# Antibody variants against a bacterial DM2 domain-containing protein

The target is a bacterial DM2 domain-containing protein, possibly represented here by a single domain. Its binding site spans helices and loops, mixing hydrophobic side chains with many lysines and arginines.

Target sequence: MAETKKKTDGLNRPVQPSPELGAVVGTKPLTRAEVVSAMWAYIKKNSLQDPANKRDILADAKLAKVFGKDKVTMFEMNKLISPHLKPVG

Starting antibody Fv: VH: QVQLVQSGAEVKKPGASVKVSCKASGYSFSIFTINWVRQAPGQGLEWMGWINPGAGAADYAQKVQGRVTMTADTSTSTAYMDLRSLRSDDTAVYYCARLRDDGGLKELDVWGQGTTVTVSS VL: DIVMTQTPLSLSVTPGQPASISCKSSQSLVDSDGDTYLYWYLQKPGQPPQLLIYEVSNRASGVPDRFSGSGSGTDFTLKISRVEAEDVGIYYCMQGLDERLTFGQGTKVEIK

Predicted structure:
């Protein structure tokens, strides 16, 4: 059966963060939208944007475990967090 | 439901500035970029730039670099596009659109209704 | 920036007949994970653009199955198997591989 699911389906469904992502966004299930919001809250709180180029994130020890590298763009971040999210149920 | 509602039409003279607003509702404003796309009468779509409200970062098309500023106010969930030093060829309908970017998808999935900006002497 | 080239720029179709629109990109739209960032939008008269096809061939919600997308790499096609009056408008391809988004010139489809 061909998959024609709505594009916002994954955005609003609860997901379980991996242990690595959970260290940043919390370990309880949440939506992908909530994950992204929590990521930005963490990045802002810890001043992890490159001051010369705010689209770039300079990973601390916790984020480096999620990204697998020390510097990512905000667009790369959205792609790199996907393996850290599992559908609930 | 996700909505983008834009400010009303503007009539401006050459050399003036215009600031178009785009109020978002129905989603967490900070998570996706708002892209601005304009369309001159009888012409195609022209990407102008984006603002990411979470990052506080923007990028602009080369054609308008230096004349445009895109900002976002997260407390009101509103994006703004400020275009300065207007010329008659800036006459267009200006759209805001949300870029859905969730790890494998990158599309402008929700569009505002458009704001007509007319620049005439 | 990635250049998107559409052909034809205008198409006049007898109702119930097929229509086909070509879109070519100046470079491959495939990323390292194998995803292809090619999108089709329809702008009906007096309306903002709306998403029609995402990632080459996937219909957006509510899009009739008479619309189909195909292609790979740099060459893409949108087909309408039987054009209806409600399909009138301007069709745009767009690339999303680069965050500096670019559109084709548009193809105006009208009924004759």
């Amino acid at each position: 059966m061909a998959e024609t699911k709505k594009k916002t389906d994954g955005l609003n469904r609860p997901v379980q963060p991996s242990p690595e992502l959970g260290a940043v966004v919390g370990t309880k299930p949440l939506t992908r939208a909530e994950v992204v919001s929590a990521m930005w809250a963490y990045i802002k709180k810890n001043s992890l944007q490159d001051p010369a180029n705010k689209r770039d994130i300079l990973a601390d020890a916790k984020l480096a475990k999620v990204f697998g590298k020390d510097k990512v763009t905000m667009f790369e971040m959205n792609k790199l967090i996907s393996p850290h999210l599992k559908p609930v149920g | 439901q996700v909505q983008l509602v834009q400010s009303g039409a503007e009539v401006k003279k050459p050399g003036a500035s215009v600031k178009v607003s785009c109020k978002a509702s129905g989603y967490s404003f900070s998570i996706f970029t708002i892209n601005w796309v304009r369309q001159a009468p009888g012409q195609g779509l022209e990407w102008m730039g984006w603002i990411n409200p979470g990052a506080g970062a923007a990028d602009y098309a080369q054609k308008v670099q230096g004349r445009v500023t895109m900002t976002a106010d997260t407390s009101t969930s509103t994006a703004y596009m400020d275009l300065r030093s207007l010329r008659s060829d800036d006459t267009a309908v200006y759209y805001c659109a949300r870029l859905r970017d969730d790890g494998g998808l990158k599309e402008l999935d929700v569009w505002g209704q458009g704001t007509t900006v007319t620049v005439s002497s | 920036d990635i250049v998107m080239t559409q052909t034809p720029l205008s198409l006049s179709v007898t109702p119930g007949q097929p229509a086909s629109i070509s879109c070519k990109s100046s470079q491959s739209l495939v990323d390292s994970d194998g995803d292809t960032y090619l999108y089709w939008y329809l702008q009906k008269p007096g309306q903002p653009p709306q998403l029609l096809i995402y990632e080459v061939s996937n219909r957006a919600s509510g899009v009739p199955d008479r619309f189909s997308g195909s292609g790979s790499g740099t060459d893409f096609t949108l087909k309408i198997s039987r054009v209806e009056a409600e399909d009138v408008g301007i069709y745009y391809c767009m690339q999303g591989l680069d965050e500096r988004l670019t559109f084709g010139q548009g193809t105006k489809v009208e009924i004759k």

Numbering is sequential along each chain. Initially, the heavy-chain CDR-H1 loop meets target Leu11, Ala33, Val36 and Ser37; CDR-H2 covers target Trp40, Met74 and Phe75; and CDR-H3 reaches target Lys7, Arg32 and Asn78. Acidic light-chain residues pair with target Arg55 and Lys79.

All structures and binding effects here are model predictions, so experiments could show otherwise. Each variant is built from and compared with the working design, the best one so far.

1. What happens with heavy-chain Ala55Asn and light-chain Glu99Pro together? The variant ranks far lower and is dropped. Heavy-chain Ala55 rests against target Trp40 and hydrogen-bonds through its backbone to target Lys44 and Gln49, while light-chain Glu99 pairs with target Arg55 and touches target Phe75. The variant cannot be placed reliably, so its contacts are unknown. Crowding by asparagine, loss of the charge or a loop distorted by proline could each contribute.

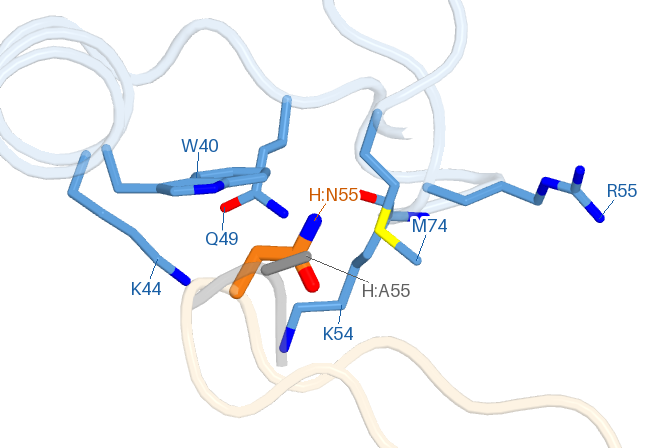
Heavy-chain Ala55Asn laid onto the earlier pose, with the old side chain gray, the new one orange, and target residues including Trp40, Lys44 and Gln49 blue. The close-ups each come from a single predicted structure, whose polar contacts are dashed; some don't hold up in repeat predictions, and the text doesn't count them.

2. How does heavy-chain Arg100Tyr fare in CDR-H3? It scores far above the start and becomes the working design. Arginine only grazes target Lys7, Thr8 and Asp9, whereas tyrosine lies against target Lys7 and Leu11. Heavy-chain Glu107 gains a salt bridge to that lysine, although heavy-chain Thr33 leaves target Phe75. A neutral ring probably suits the leucine and the lysine's hydrocarbon stem better than another positive charge does.

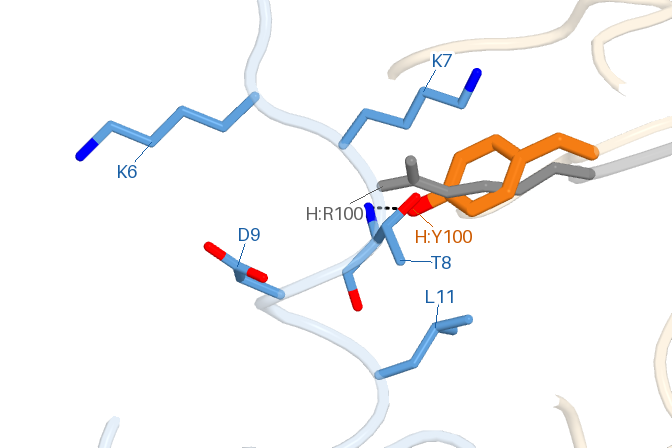
Heavy-chain Arg100Tyr beside target Lys7, Thr8, Asp9 and Leu11.

3. What comes of pairing heavy-chain Ser28Thr and Leu105Val? The pair is predicted to bind better, and both replacements are kept. Serine skims target Ser37, and threonine skims target Ala33 as well. The shorter valine gives up leucine's contact with target Lys7. These contacts do not explain the gain, and neither replacement can be credited alone.

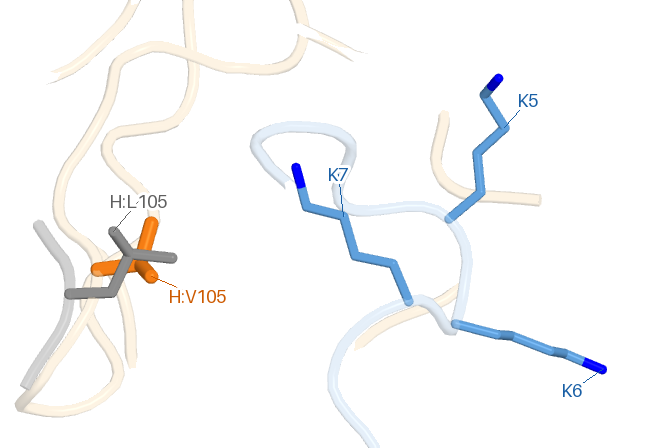
Heavy-chain Leu105Val with target Lys5, Lys6 and Lys7.

4. Where does heavy-chain Gly103Arg rank? It falls far below the working design. This CDR-H3 glycine lightly brushes target Arg32, Asn78, Lys79 and Ser82; the new arginine presses against the like-charged Arg32. Heavy-chain Asp102 trades its backbone hydrogen bond to that residue for a salt bridge, heavy-chain Asp101 stops packing against target Asn78, and light-chain Asp35 loses its salt bridge to target Lys79. The added side chain seems to unseat the loop, perhaps aggravated by repulsion.

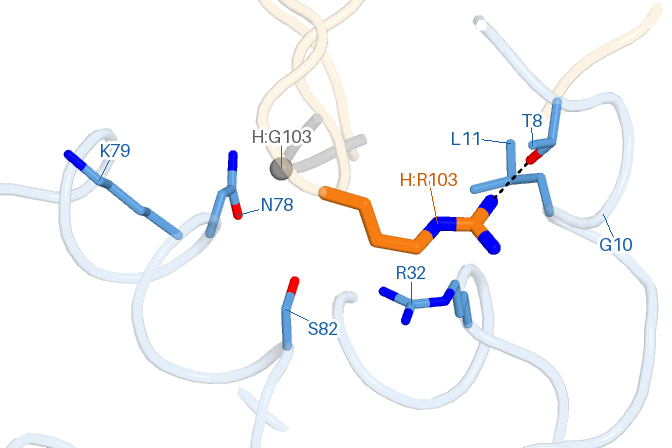
Heavy-chain Gly103Arg among target Arg32, Asn78, Lys79 and Ser82.

5. What does the smaller, uncharged heavy-chain Gly103Thr do? It too ranks far lower. Threonine makes only glancing contact with target Arg32 and Ser82, yet the neighboring interactions change just as they do with arginine. Charge alone therefore cannot be the explanation; the loop may need glycine's small size or backbone freedom.

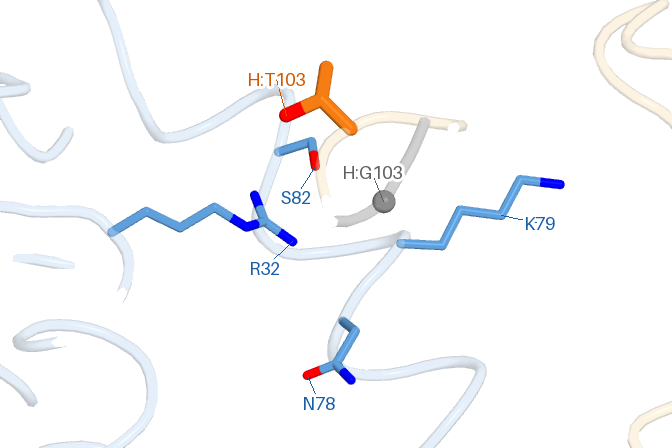
Heavy-chain Gly103Thr with target Arg32, Asn78, Lys79 and Ser82.

6. How does heavy-chain Ile31Leu, an exchange of isomers in CDR-H1, compare? Predicted binding is worse, so isoleucine stays. Both side chains sit against target Ala33 and Val36, and light-chain Tyr54 even gains contact with target Lys5. The contacts leave the decline unexplained, though isoleucine's branching may fit this helix more closely.

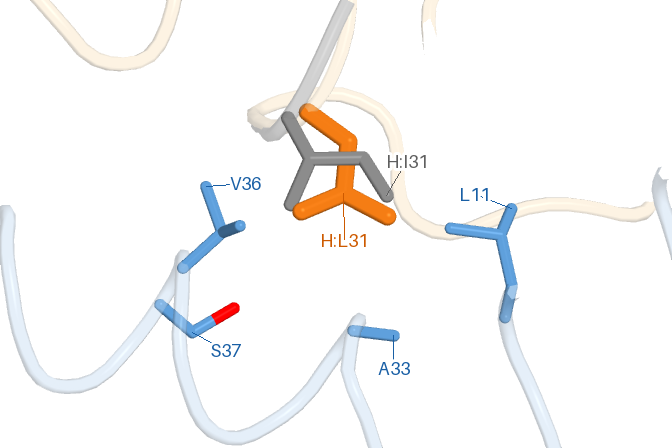
Heavy-chain Ile31Leu near target Leu11, Ala33, Val36 and Ser37.

7. What is the effect of the hydrophobic replacement heavy-chain Gly103Leu? The variant scores far below the working design. Leucine leans on target Arg32, which glycine only brushes, but heavy-chain Asp101 again loses its packing with target Asn78, and heavy-chain Asp102 again swaps its backbone bond for a salt bridge. Heavy-chain Glu107 also loses its pairing with target Lys7. Added packing apparently cannot repay the disturbance to the loop.

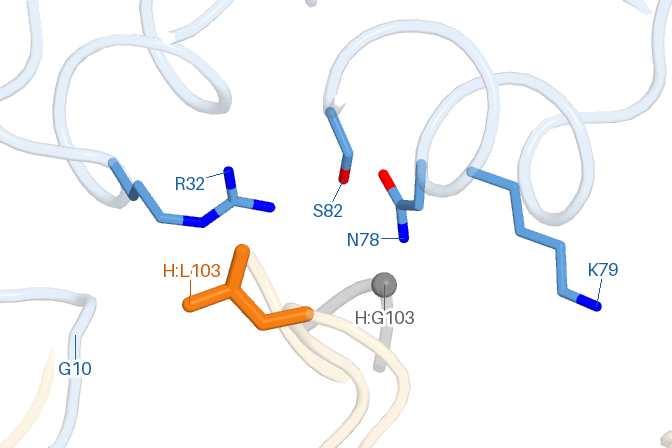
Heavy-chain Gly103Leu with target Gly10, Arg32, Asn78 and Lys79.

8. What follows from heavy-chain Arg98Leu, at the base of CDR-H3? It ranks lower and is set aside. Neither residue holds a lasting contact with the target, but the antibody shifts. New contacts form with target Thr8, Lys44 and Arg55, while heavy-chain Asp101 loses its packing with target Asn78 and heavy-chain Asp102 its backbone bond to target Arg32. The original arginine may support the loop from within.

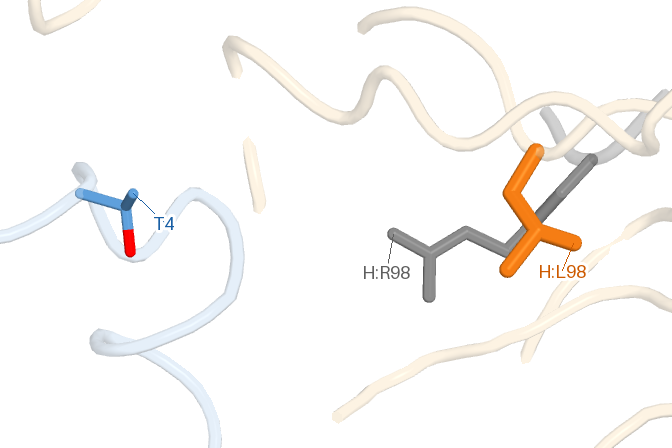
Heavy-chain Arg98Leu with target Thr4.

9. How do heavy-chain Asp59Phe and Asp102Leu perform together? They rank about level with the working design and are not adopted. Phenylalanine replaces a salt bridge to target Arg55 with packing. Leucine loses the backbone bond to target Arg32 but settles against target Val36 and Asn78, and further contacts appear with target Lys44, Phe75 and Lys79. Gains and losses plausibly cancel.

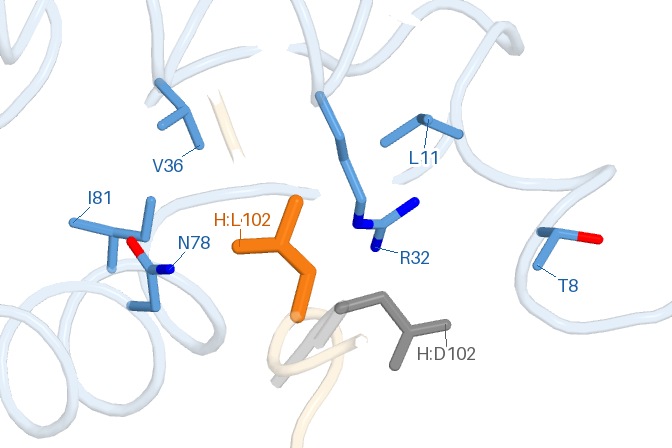
Heavy-chain Asp102Leu among target Leu11, Arg32, Val36 and Asn78.

10. What results from heavy-chain Gly54Ala and Gly56Tyr in CDR-H2? Predicted binding is essentially unchanged, and neither is kept. Alanine preserves glycine's backbone hydrogen bond to target Lys44 and adds contact with target Trp40. Tyrosine merely grazes target Lys54, much as the glycine it replaces does. The extra packing may be too small to matter, or the tyrosine may offset it.

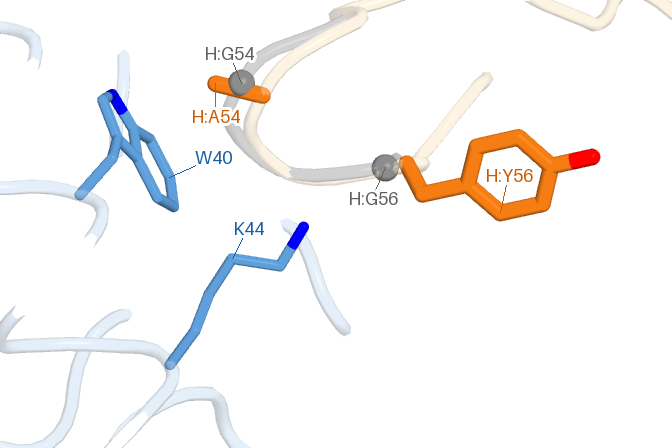
Heavy-chain Gly54Ala and Gly56Tyr with target Trp40 and Lys44.

11. Where does heavy-chain Gly103Ala land when combined with light-chain Asp31Gly? The combination ranks far lower. Neither new residue engages the target steadily. Target Lys79 loses its salt bridges to light-chain Asp31 and Asp35, and heavy-chain Asp101 and Asp102 change contacts as in variant 4. Even a methyl group may disturb CDR-H3, although the two effects cannot be separated here.

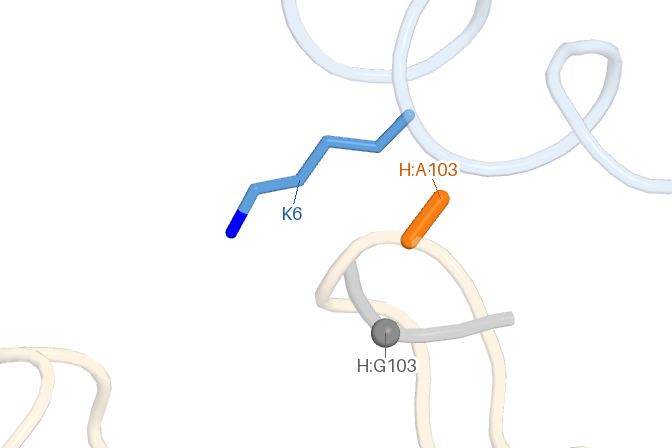
Heavy-chain Gly103Ala with target Lys6, the old binder laid onto the new pose.

12. What about heavy-chain Ala57Ser with light-chain Glu99Lys? This variant is predicted to bind far worse. Beforehand, the alanine touches target Lys54 and the glutamate engages target Arg55 and Phe75; afterward, no dependable pose emerges. Lysine could repel target Arg55. Variant 1 also removes this glutamate, suggesting that it matters, but each case includes a second replacement.

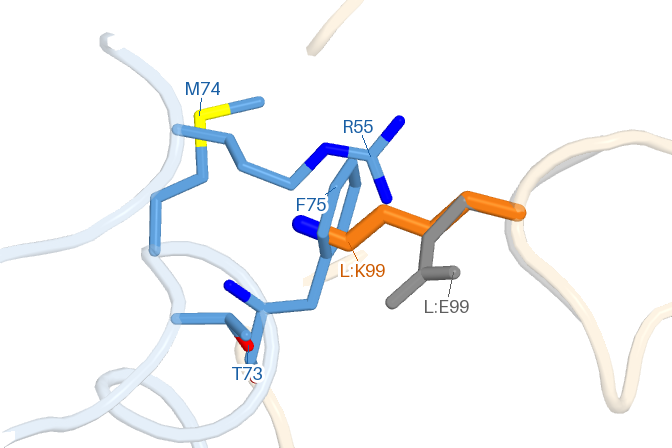
Light-chain Glu99Lys laid onto the earlier pose near target Arg55, Met74 and Phe75.

13. How does heavy-chain Gly103Asp score alongside heavy-chain Glu107Met? It scores below the working design. Aspartate lies closer against target Arg32 than glycine does, while methionine forfeits the salt bridge to target Lys7. Heavy-chain Asp102 gains contact with target Leu11 but again exchanges its backbone bond for a salt bridge. A complementary charge may soften the cost of losing glycine, though the paired replacement leaves that uncertain.

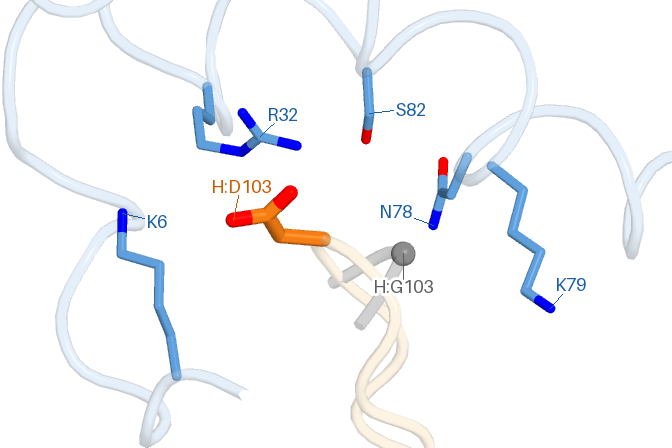
Heavy-chain Gly103Asp among target Arg32, Asn78, Lys79 and Ser82.

14. What do light-chain Asp31Gln and Ser61Tyr do? The ranking hardly moves, and the working design stands. Glutamine gives up the salt bridge to target Lys79, and light-chain position 61 has no stable target contact either way. Heavy-chain Tyr100 gains a hydrogen bond to the backbone of target Thr8. Neighboring CDR-L1 aspartates may satisfy the lysine, which would make heavy-chain Gly103Ala the likelier problem in variant 11.

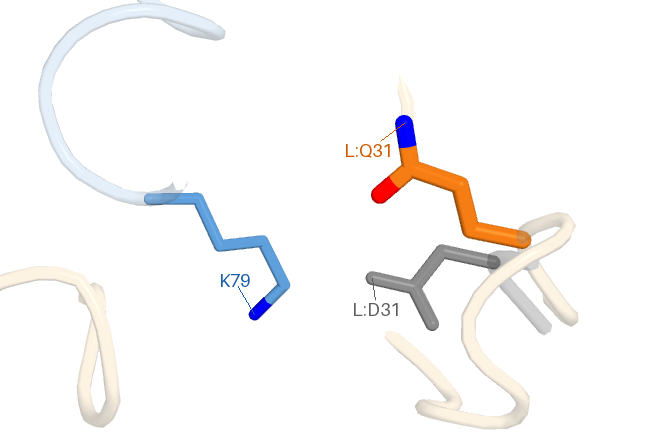
Light-chain Asp31Gln with target Lys79.

15. How does the design respond to heavy-chain Glu107Gly and Asp109Gly? It scores about the same, so both acids remain. The glutamate's salt bridge to target Lys7 disappears, while heavy-chain position 109 lacks persistent target contact before and after. Heavy-chain Asp102 gains packing against target Arg32. Either that compensates or the lost bridge, it seems, contributes little.

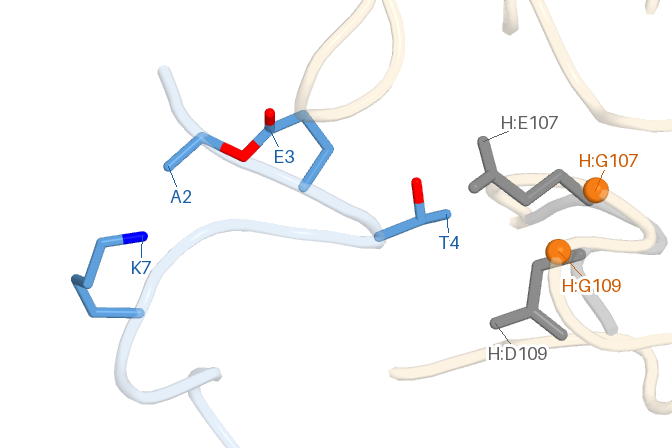
Heavy-chain Glu107Gly and Asp109Gly with target Ala2, Glu3, Thr4 and Lys7.

16. What does heavy-chain Gly54Ile do on its own? It ranks higher and is carried forward. Isoleucine keeps the backbone hydrogen bond to target Lys44 and adds packing against target Trp40. Heavy-chain Ile31, Ala57 and Asp102 gain contacts with target Ser37, Arg55 and Leu11, respectively. Isoleucine probably covers more of the tryptophan ring than the alanine of variant 10 does.

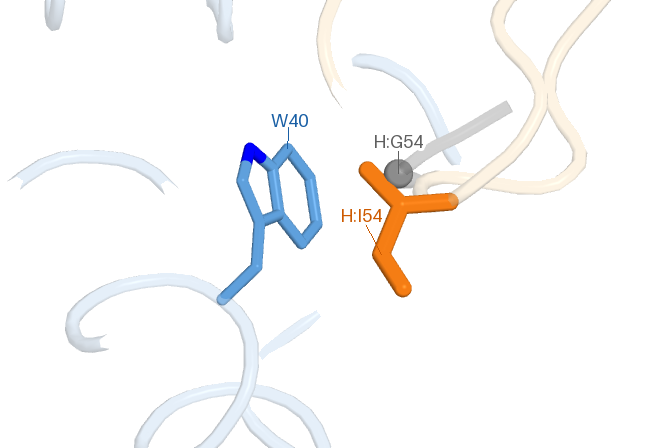
Heavy-chain Gly54Ile beside target Trp40.

The best design overall is variant 16, carrying heavy-chain Ser28Thr, Gly54Ile, Arg100Tyr and Leu105Val. It ranks far above the start, and its interface is predicted with confidence.

Final sequence: VH: QVQLVQSGAEVKKPGASVKVSCKASGYTFSIFTINWVRQAPGQGLEWMGWINPIAGAADYAQKVQGRVTMTADTSTSTAYMDLRSLRSDDTAVYYCARLYDDGGVKELDVWGQGTTVTVSS VL: DIVMTQTPLSLSVTPGQPASISCKSSQSLVDSDGDTYLYWYLQKPGQPPQLLIYEVSNRASGVPDRFSGSGSGTDFTLKISRVEAEDVGIYYCMQGLDERLTFGQGTKVEIK

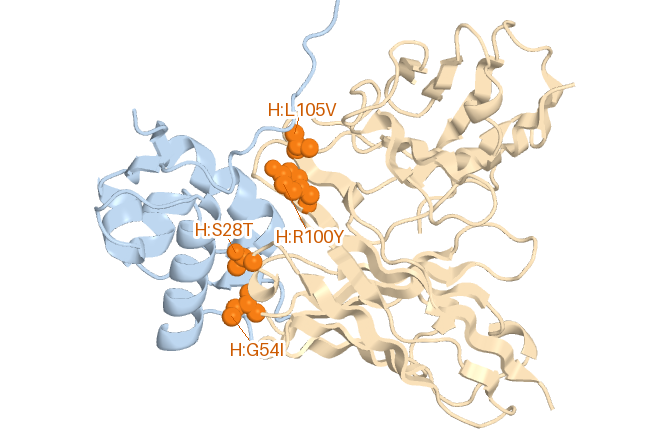
The whole final complex, with the target pale blue, the binder pale orange and side chains that differ from the start as orange spheres.

Against this target, the predictions favor uncharged packing on its hydrophobic patches: an aromatic ring at heavy-chain 100 against target Lys7 and Leu11, a branched hydrophobe at heavy-chain 54 against target Trp40, and isoleucine rather than leucine at heavy-chain 31. Heavy-chain Trp50, never varied, covers target Met74 and Phe75. Heavy-chain Thr28 and Val105 are supported only as a pair.

Acidic residues meet the target's lysines in the modelled interface, notably the CDR-L1 aspartates around target Lys79. Not every salt bridge appears essential, since variants lacking light-chain Asp31 or heavy-chain Glu107 can hold their rank. Light-chain Glu99, which rests on target Phe75 in the final design, and heavy-chain Ala55 and Ala57 are safest retained, though that evidence comes from paired replacements.

The predictions also favor preserving the shape of CDR-H3 beside target Arg32 and Asn78. That means keeping heavy-chain Arg98 and, above all, avoiding a side chain at heavy-chain Gly103, where every variant tried ranks lower.